# Fitting a nanobody to a Flavobacterium DUF4833 protein

How can a binder cover an oily surface without stranding the polar groups scattered through it? That is the problem at this site on a DUF4833 domain-containing protein from Flavobacterium. Aliphatic and aromatic side chains mingle with acidic ones across several strands, bordered by a helix and loops. Burying the nonpolar atoms is favorable, but polar atoms that lose their water need new partners.

The binder is a nanobody (VHH) of 126 residues. Every structure here is computed, and each effect reflects a model's assessment of the interface rather than a measurement.

Target sequence: MAQKDCNAYRNGKFKLVDAASKTTYLIERKGKLQTESIVGTSDKLDFIVNWIDDCTYSLTPTPKTQEFLKSDLVVYTKIIGINAKELVLVTYIKDVPNSEIEMKVQIID

Starting nanobody: QVQLQESGGGLVQAGGSLRLSCAASERIEGLLSMGWFRQGPGKEREFAAAIRLSGGSTYYADSVKGRFTISRDNDKNTVYLQMNSLKPDDTAVYYCAALVVDDPGLSPSGWYTLYWGQGTQVTVSS

Structure prediction before any mutation:
Amino acid sequence: MAQKDCNAYRNGKFKLVDAASKTTYLIERKGKLQTESIVGTSDKLDFIVNWIDDCTYSLTPTPKTQEFLKSDLVVYTKIIGINAKELVLVTYIKDVPNSEIEMKVQIID
Amino acid sequence: QVQLQESGGGLVQAGGSLRLSCAASERIEGLLSMGWFRQGPGKEREFAAAIRLSGGSTYYADSVKGRFTISRDNDKNTVYLQMNSLKPDDTAVYYCAALVVDDPGLSPSGWYTLYWGQGTQVTVSS
Repeated sequence: MAQKDCNAYRNGKFKLVDAASKTTYLIERKGKLQTESIVGTSDKLDFIVNWIDDCTYSLTPTPKTQEFLKSDLVVYTKIIGINAKELVLVTYIKDVPNSEIEMKVQIID
Repeated sequence: QVQLQESGGGLVQAGGSLRLSCAASERIEGLLSMGWFRQGPGKEREFAAAIRLSGGSTYYADSVKGRFTISRDNDKNTVYLQMNSLKPDDTAVYYCAALVVDDPGLSPSGWYTLYWGQGTQVTVSS
């Protein structure tokens, strides 16, 4: 039900509230770049976006982000649900079974 | 930092058995899964077996299914790989891996951390 709808979200602004840490994250995807930041801080981390199919993309940390995270791990994300206010996403690591995590992000722009 | 230590590798005849173990240097908060990968001579590293800590679900590569059994000891942050009916094609360096998802830290897309052990050699002679 979300195939054509996923294309509408190749670009956009999203918000994630992590209830455990009470941290709000801002996520902006524009072209081949996704920028992530914490509300109230100046730090921004960049990821290179590569779309695998209409609803699936990979996020490769830029060299600066890799240095900051001390990781070069590529995270795959699939949009599995879209409603008026949210995307439902599943993240996973390619070729690592049992890595799937579901999360919801709010659509804000 | 978390360190993973493998043990139990060695030389064994085809048809034999080995038991690998992997112990974490400290308790791992946010541990999602632990498992084993292997790399044979001239091959890419490939998945062998994994166990998800919540619920205990196990997952096996087709090439080892029915012969290998993964298990864990919750009290010691240790996983085991029982390898039975070993074949020469099982010859590889076996790497323990731990996949951690705690909180996203500074970035939601950086929340996975994958720790690797140093590897232990398993050699199966014909």

Numbering runs sequentially along each chain, not by an antibody scheme. Each round makes replacements in the template, the best design so far, and is judged against it.

## Round 1

What does A50->R do in the nanobody's CDR2?

Result: The variant is a poorer predicted binder. A50 only grazes target N98, and with arginine the model finds no reliable pose. A long, charged side chain may be hard to fit beside this target loop. The template keeps A50.

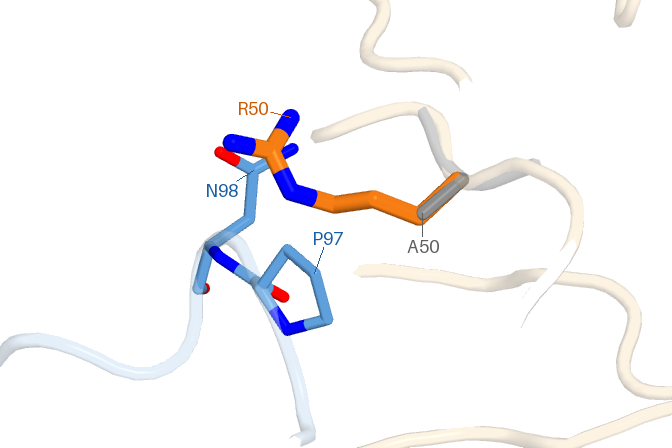
A50->R laid onto the template's pose near target P97 and N98, with the old side chain gray, the new one orange and target residues blue. In every panel, a dashed line is a polar contact in that particular model; the text goes by what most predictions agree on, which may be fewer bonds.

## Round 2

How does lysine fare at the same position, in A50->K?

Result: By the model, this design is less likely to bind. Alanine's light touch on target N98 again gives way to an uncertain pose. The two rounds suggest that length or positive charge is unwelcome here, without showing which. A50 stays.

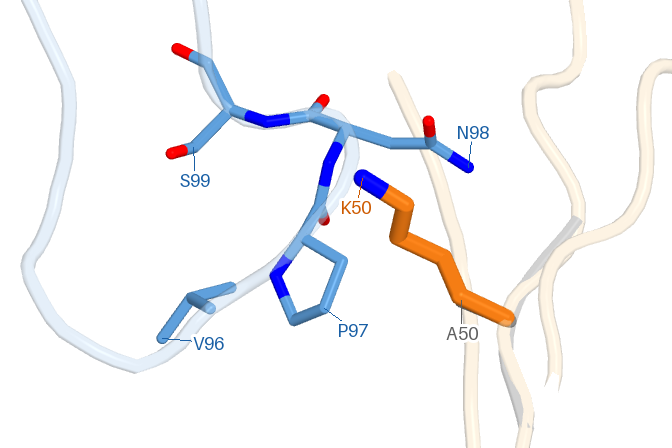
A50->K laid onto the template's pose, with target V96, P97, N98 and S99.

## Round 3

What follows from L32->K + G110->R, in CDR1 and CDR3?

Result: Predicted binding is about the same. Binder position 32 trades packing on target S99 and I101 for N98. Where G110 skimmed target F47 and L69, arginine lies against F47 and V75 and hydrogen bonds to the backbone of L59 and L73. However, binder R52 loses its bonds to the backbone of target N98 and E100. Gains and losses may cancel, and neither replacement is kept.

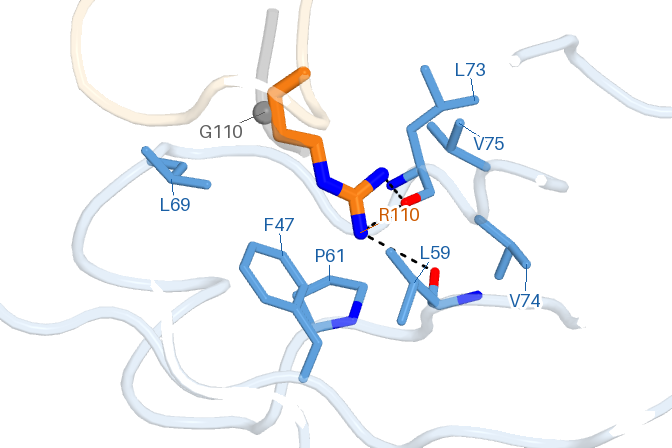
G110->R among target F47, L59, L69, L73 and V75.

## Round 4

What happens with L32->G in CDR1?

Result: This makes a poorer predicted binder. Leucine rests on target S99 and I101, whereas the glycine variant has no dependable pose. Removing the side chain may leave a gap or loosen CDR1. L32 remains.

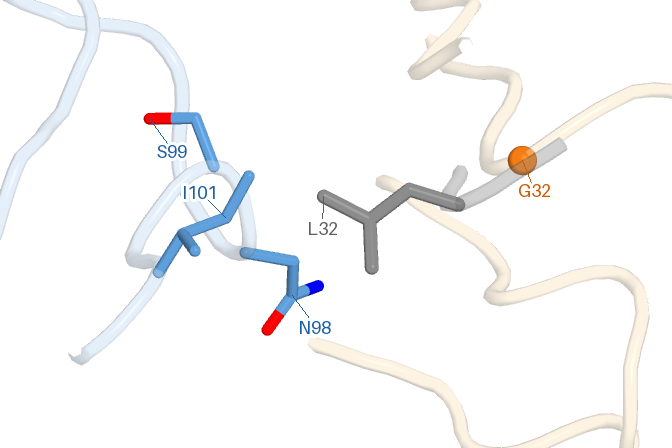
L32->G beside target N98, S99 and I101.

## Round 5

What is the effect of L32->A + L114->D, in CDR1 and CDR3?

Result: The model rates the pair less likely to bind. The original leucines cover target S99 and I101 (L32) and L73 (L114), and the variant cannot be placed with confidence. Alanine offers less surface, and aspartate would put a charge against an oily neighbor. Either could be responsible, and both are dropped.

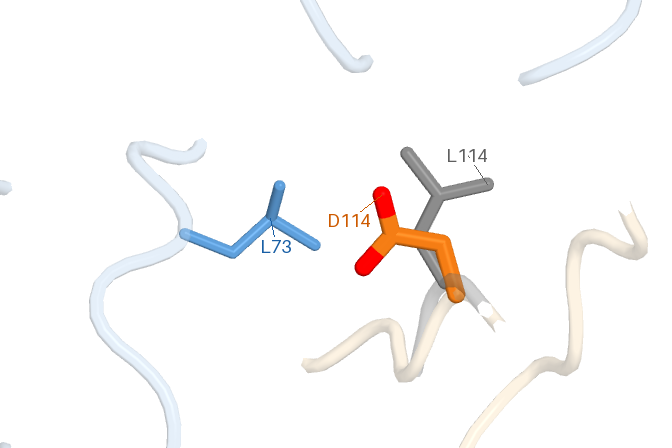
L114->D laid onto the template's pose next to target L73.

## Round 6

How does L99->D in CDR3 turn out?

Result: It yields a poorer predicted binder. Binder L99 packs against target S99, and aspartate leaves the pose unresolved. Burying a carboxylate against this loop probably costs more in lost hydration than it returns. The leucine is retained.

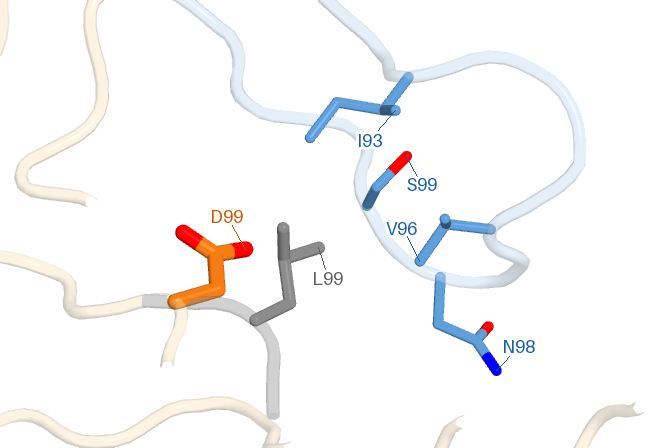
L99->D near target I93, V96, N98 and S99.

## Round 7

What comes of G105->F + Y112->H, both in CDR3?

Result: Binding becomes less likely, by the model. In the template, the G105 backbone hydrogen bonds to target Y25, while Y112 lies on target V75, T91, I93 and I101 and bonds to T91 and S99. No convincing pose emerges for the variant. Phenylalanine could crowd the loop, or histidine could be too polar for that patch. Neither is adopted.

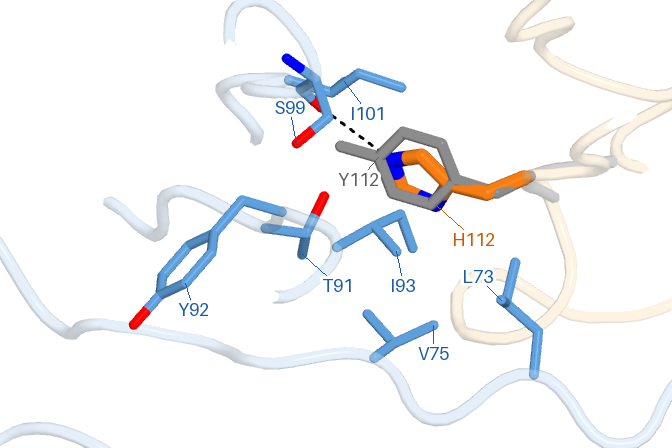
Y112->H with target V75, T91, I93, S99 and I101.

## Round 8

What does S57->F do in CDR2?

Result: The design is about as likely to bind, by the model. Serine just brushes target N98, and phenylalanine makes no lasting contact. The added ring seems to find nothing to cover, so the template is unchanged.

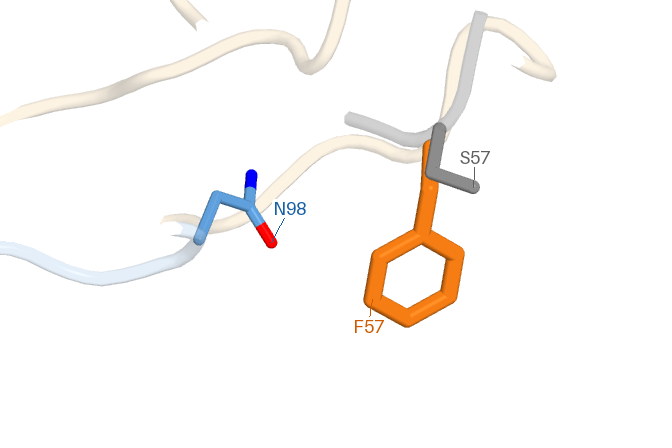
S57->F near target N98.

## Round 9

How does the design respond to T113->Q in CDR3?

Result: It is a better predicted binder and becomes the template. Threonine has no stable contact, while the longer glutamine just reaches target L69, S71 and L73. Binder L106 also picks up target D43, though W111 loses target I101. Glutamine may suit a partly wet rim, but such light contacts do not fully explain the gain.

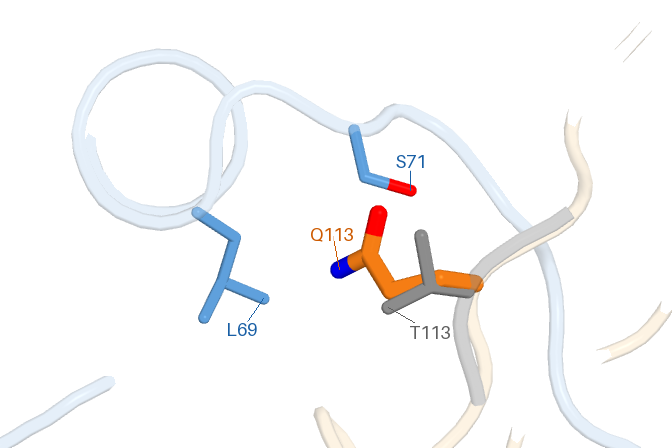
T113->Q beside target L69 and S71.

## Round 10

What about Y59->M + P104->L, in CDR2 and CDR3?

Result: The predicted binder is neither better nor poorer. Binder Y59 covers target P97 and N98, and methionine keeps only P97. Leucine at 104 gives up proline's contact with target Y25. Binder W111 regains target I101 as L106 loses I38, D43 and L45. These contacts appear somewhat dispensable, and the template stands.

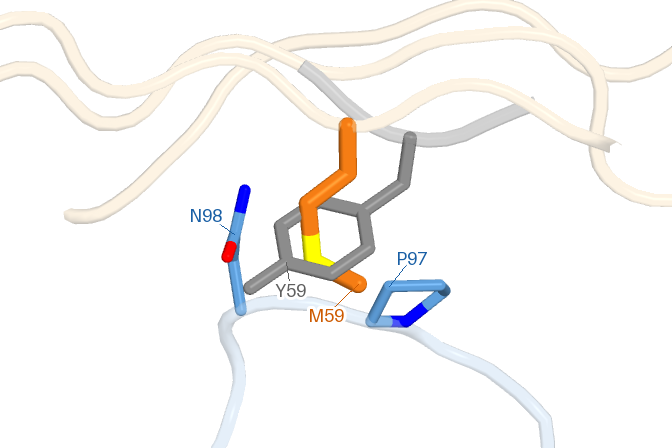
Y59->M with target P97 and N98.

## Round 11

Where does S33->G + Q113->L, in CDR1 and CDR3, lead?

Result: It leads to a poorer predicted binder. Glycine loses serine's faint contact with target P97 and N98. Leucine at 113 still skims target L69 and L73 but no longer S71. A looser CDR1 or the loss of a polar rim residue could matter, though these small contact changes settle little. S33 and Q113 stay.

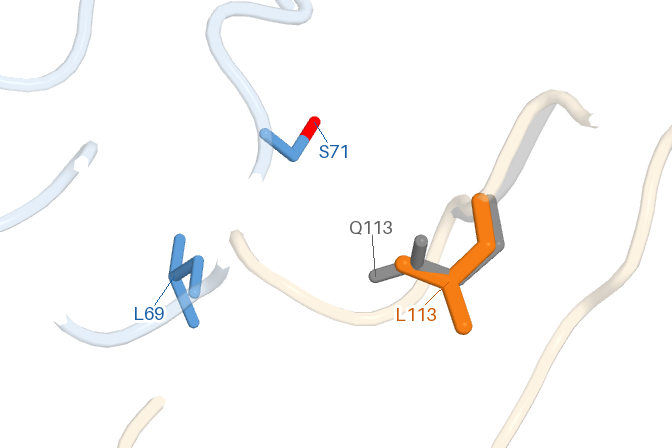
Q113->L beside target L69 and S71.

## Round 12

What does Y112->L do in CDR3?

Result: The variant is more likely to bind, by the model, and is the new template. Tyrosine's hydrogen bonds to target T91 and S99 disappear, as does its packing on V75 and S99. Leucine keeps target T91, I93 and I101 and adds Y92.

Nearby, binder P108 gains target M103, W111 gains Y25, and P104 shifts from Y25 to S21, while L106 loses I38 and D43. A compact nonpolar side chain may let the loop settle better on the strands, outweighing the lost bonds.

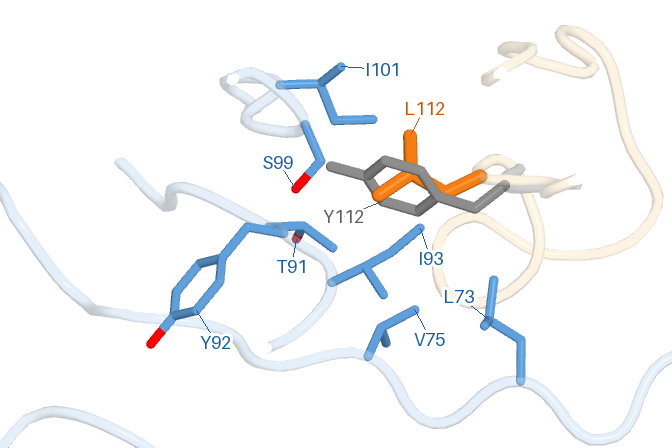
Y112->L among target V75, T91, Y92, I93, S99 and I101.

## Round 13

How does L99->H + L112->M in CDR3 compare?

Result: This is a far poorer predicted binder. Binder L99 had rested on target S99, and L112 on T91, Y92, I93 and I101, but now there is no trustworthy pose. Histidine adds polarity, and methionine swaps a branched shape for a flexible one. Their effects cannot be separated, and both leucines remain.

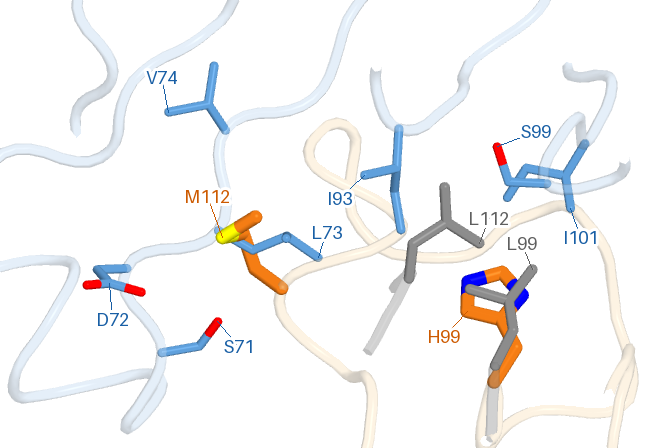
L99->H + L112->M laid onto the template's pose, near target L73, I93, S99 and I101.

## Round 14

What is the outcome of L99->M + W111->Q in CDR3?

Result: The model finds the variant less likely to bind. Methionine holds target S99 and adds I93. Tryptophan had spanned target L16, Y25 and M103, whereas glutamine meets only I101, and binder P108 also loses target M103. Removing a broad ring from a hydrophobic patch is a plausible cause, though methionine may contribute. Neither goes forward.

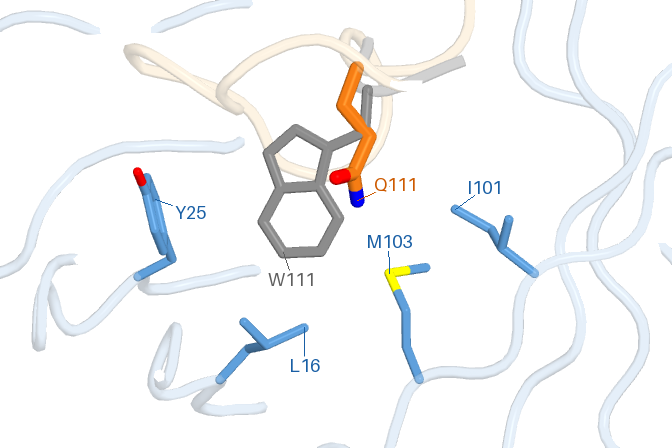
W111->Q with target L16, Y25, I101 and M103.

## Round 15

What does L32->Y bring to CDR1?

Result: Predicted binding hardly changes. In this template, L32 only grazes the target loop from N98 to I101. Tyrosine brushes N98 alone, and binder R52 loses its bond to that residue's backbone. With lysine tolerated earlier and glycine not, size may matter more here than exact chemistry. The template keeps L32.

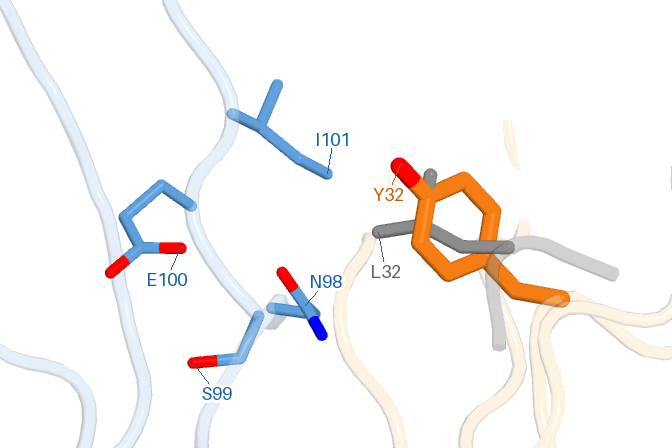
L32->Y along target N98, S99, E100 and I101.

## Round 16

How does L32->Y + L106->P, in CDR1 and CDR3, fare?

Result: The pair gives a better predicted binder, and both enter the template. Y32 lightly meets target N98 and E100, and binder R52 again loses its bond to N98. Proline packs on F68 and L69 of the target helix, as leucine did, while binder L112 gains target V75.

Since tyrosine alone made little difference, proline is the likely source of the gain. Its ring restricts the backbone and may hold CDR3 in a suitable shape.

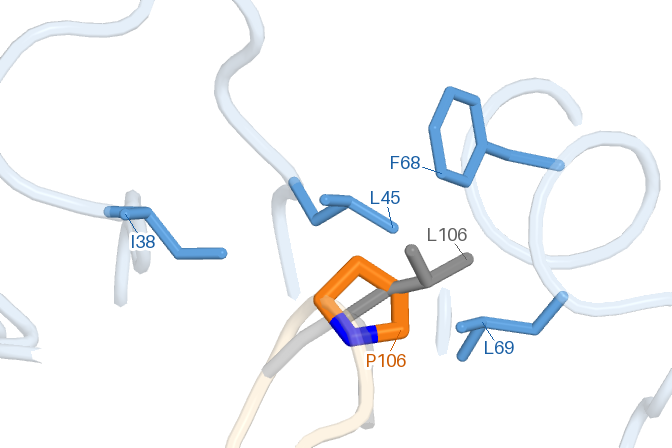
L106->P with target I38, L45, F68 and L69.

## Round 17

What happens with G105->A in CDR3?

Result: By the model, the design is far less likely to bind. The backbone hydrogen bond to target Y25 survives, but the neighbors shift. Binder S107 trades packing on target F47 for E36, and P108 trades M103 for I27. These changes seem modest for so large a drop. The turn may need a backbone shape that glycine adopts most easily, and G105 stays.

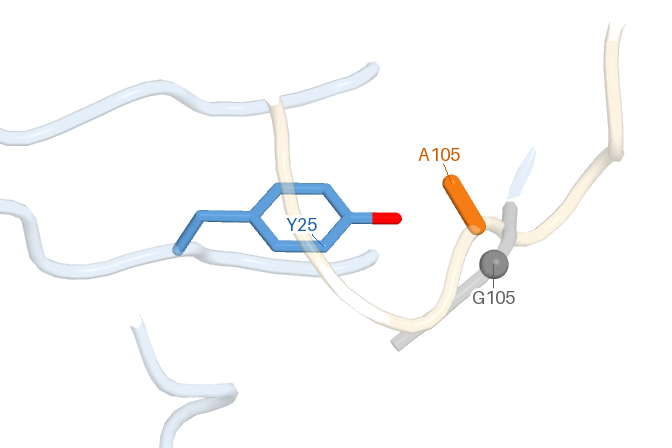
G105->A beside target Y25.

## Round 18

What does L53->W + G105->A do, in CDR2 and CDR3?

Result: The combination is a poorer predicted binder. Neither leucine nor tryptophan at 53 holds a contact with the target. A105 keeps the bond to target Y25, but binder S107 loses target F47, P108 loses M103 and L112 loses V75. Alanine probably disturbs the loop again, and the contacts do not explain why the drop is smaller. Both replacements are discarded.

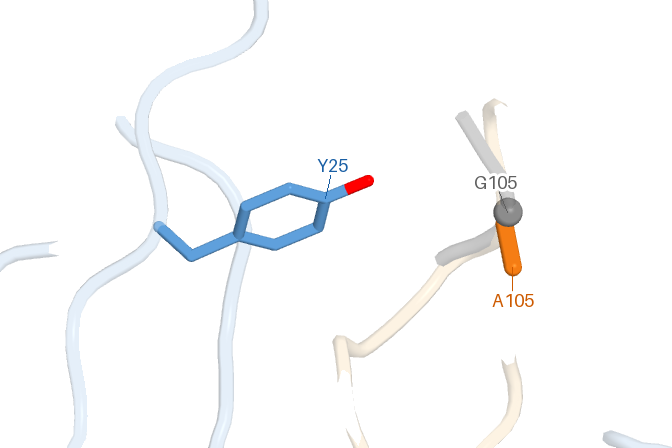
G105->A, made together with L53->W, next to target Y25.

## Round 19

What follows from G30->N + D103->R, in CDR1 and CDR3?

Result: The variant is more likely to bind, by the model, and takes over as the template. Binder position 30 makes no steady contact before or after. Binder D103 sat close to target D18, pairing like charges, whereas arginine packs against D18 and forms a salt bridge. Turning repulsion into attraction is the natural explanation, although an indirect effect of N30 cannot be excluded.

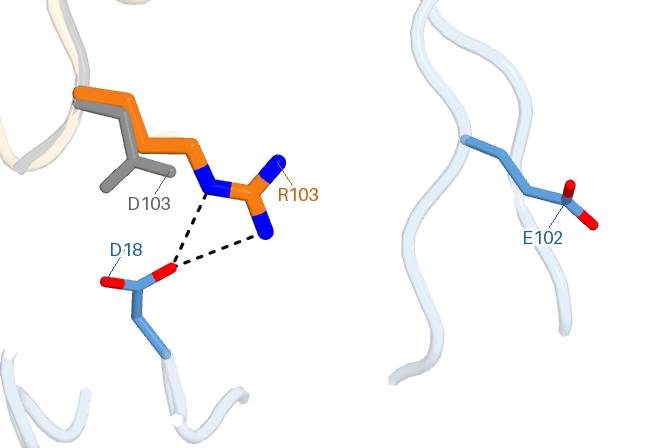
D103->R with target D18 and E102.

## The final design

Which design is best overall? The round 19 design is a far better predicted binder than the start, with a confidently modelled interface. It carries G30->N + L32->Y + D103->R + L106->P + Y112->L + T113->Q.

Final nanobody: QVQLQESGGGLVQAGGSLRLSCAASERIENLYSMGWFRQGPGKEREFAAAIRLSGGSTYYADSVKGRFTISRDNDKNTVYLQMNSLKPDDTAVYYCAALVVDRPGPSPSGWLQLYWGQGTQVTVSS

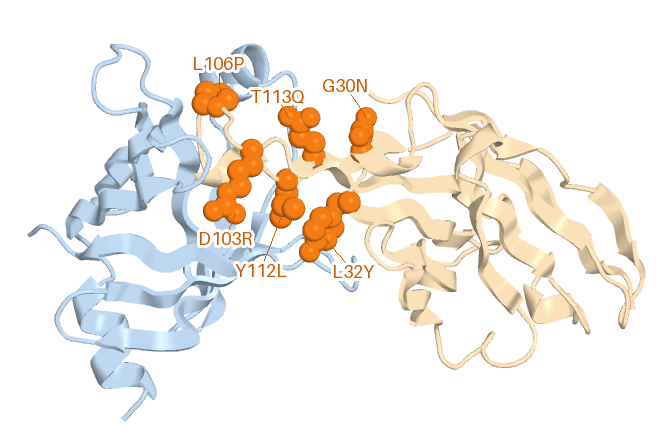
The whole final complex, with the target pale blue, the binder pale orange and side chains that differ from the start as orange spheres.

## What does this target want from a binder?

The predictions favor an interface carried by CDR3, with nonpolar side chains shaped to the surface. Binder W111 and P108 cover target L16, Y25 and M103. At 112, a compact leucine is preferred to tyrosine against target V75, T91, Y92, I93 and I101. Binder L99, V101 and L114 extend the packing, and the framework's F37 and F47 meet target V96 and P97.

The modelled loop also favors glycine at 105, bonded through its backbone to target Y25, followed by proline against the target helix. Polar groups have specific places: binder S107 and S109 hydrogen bond to target E36, R103 pairs with target D18, and Q113 suits the rim. Binder position 32 appears to need some bulk but accepts varied chemistry.

The predictions argue against long basic residues at binder position 50, glycine at 32, aspartate at 99 and even a methyl side chain at 105. Less certainly, because these changes came in pairs, they discourage an acid facing target D18 and polar substitutes for the nanobody's W111 or L114.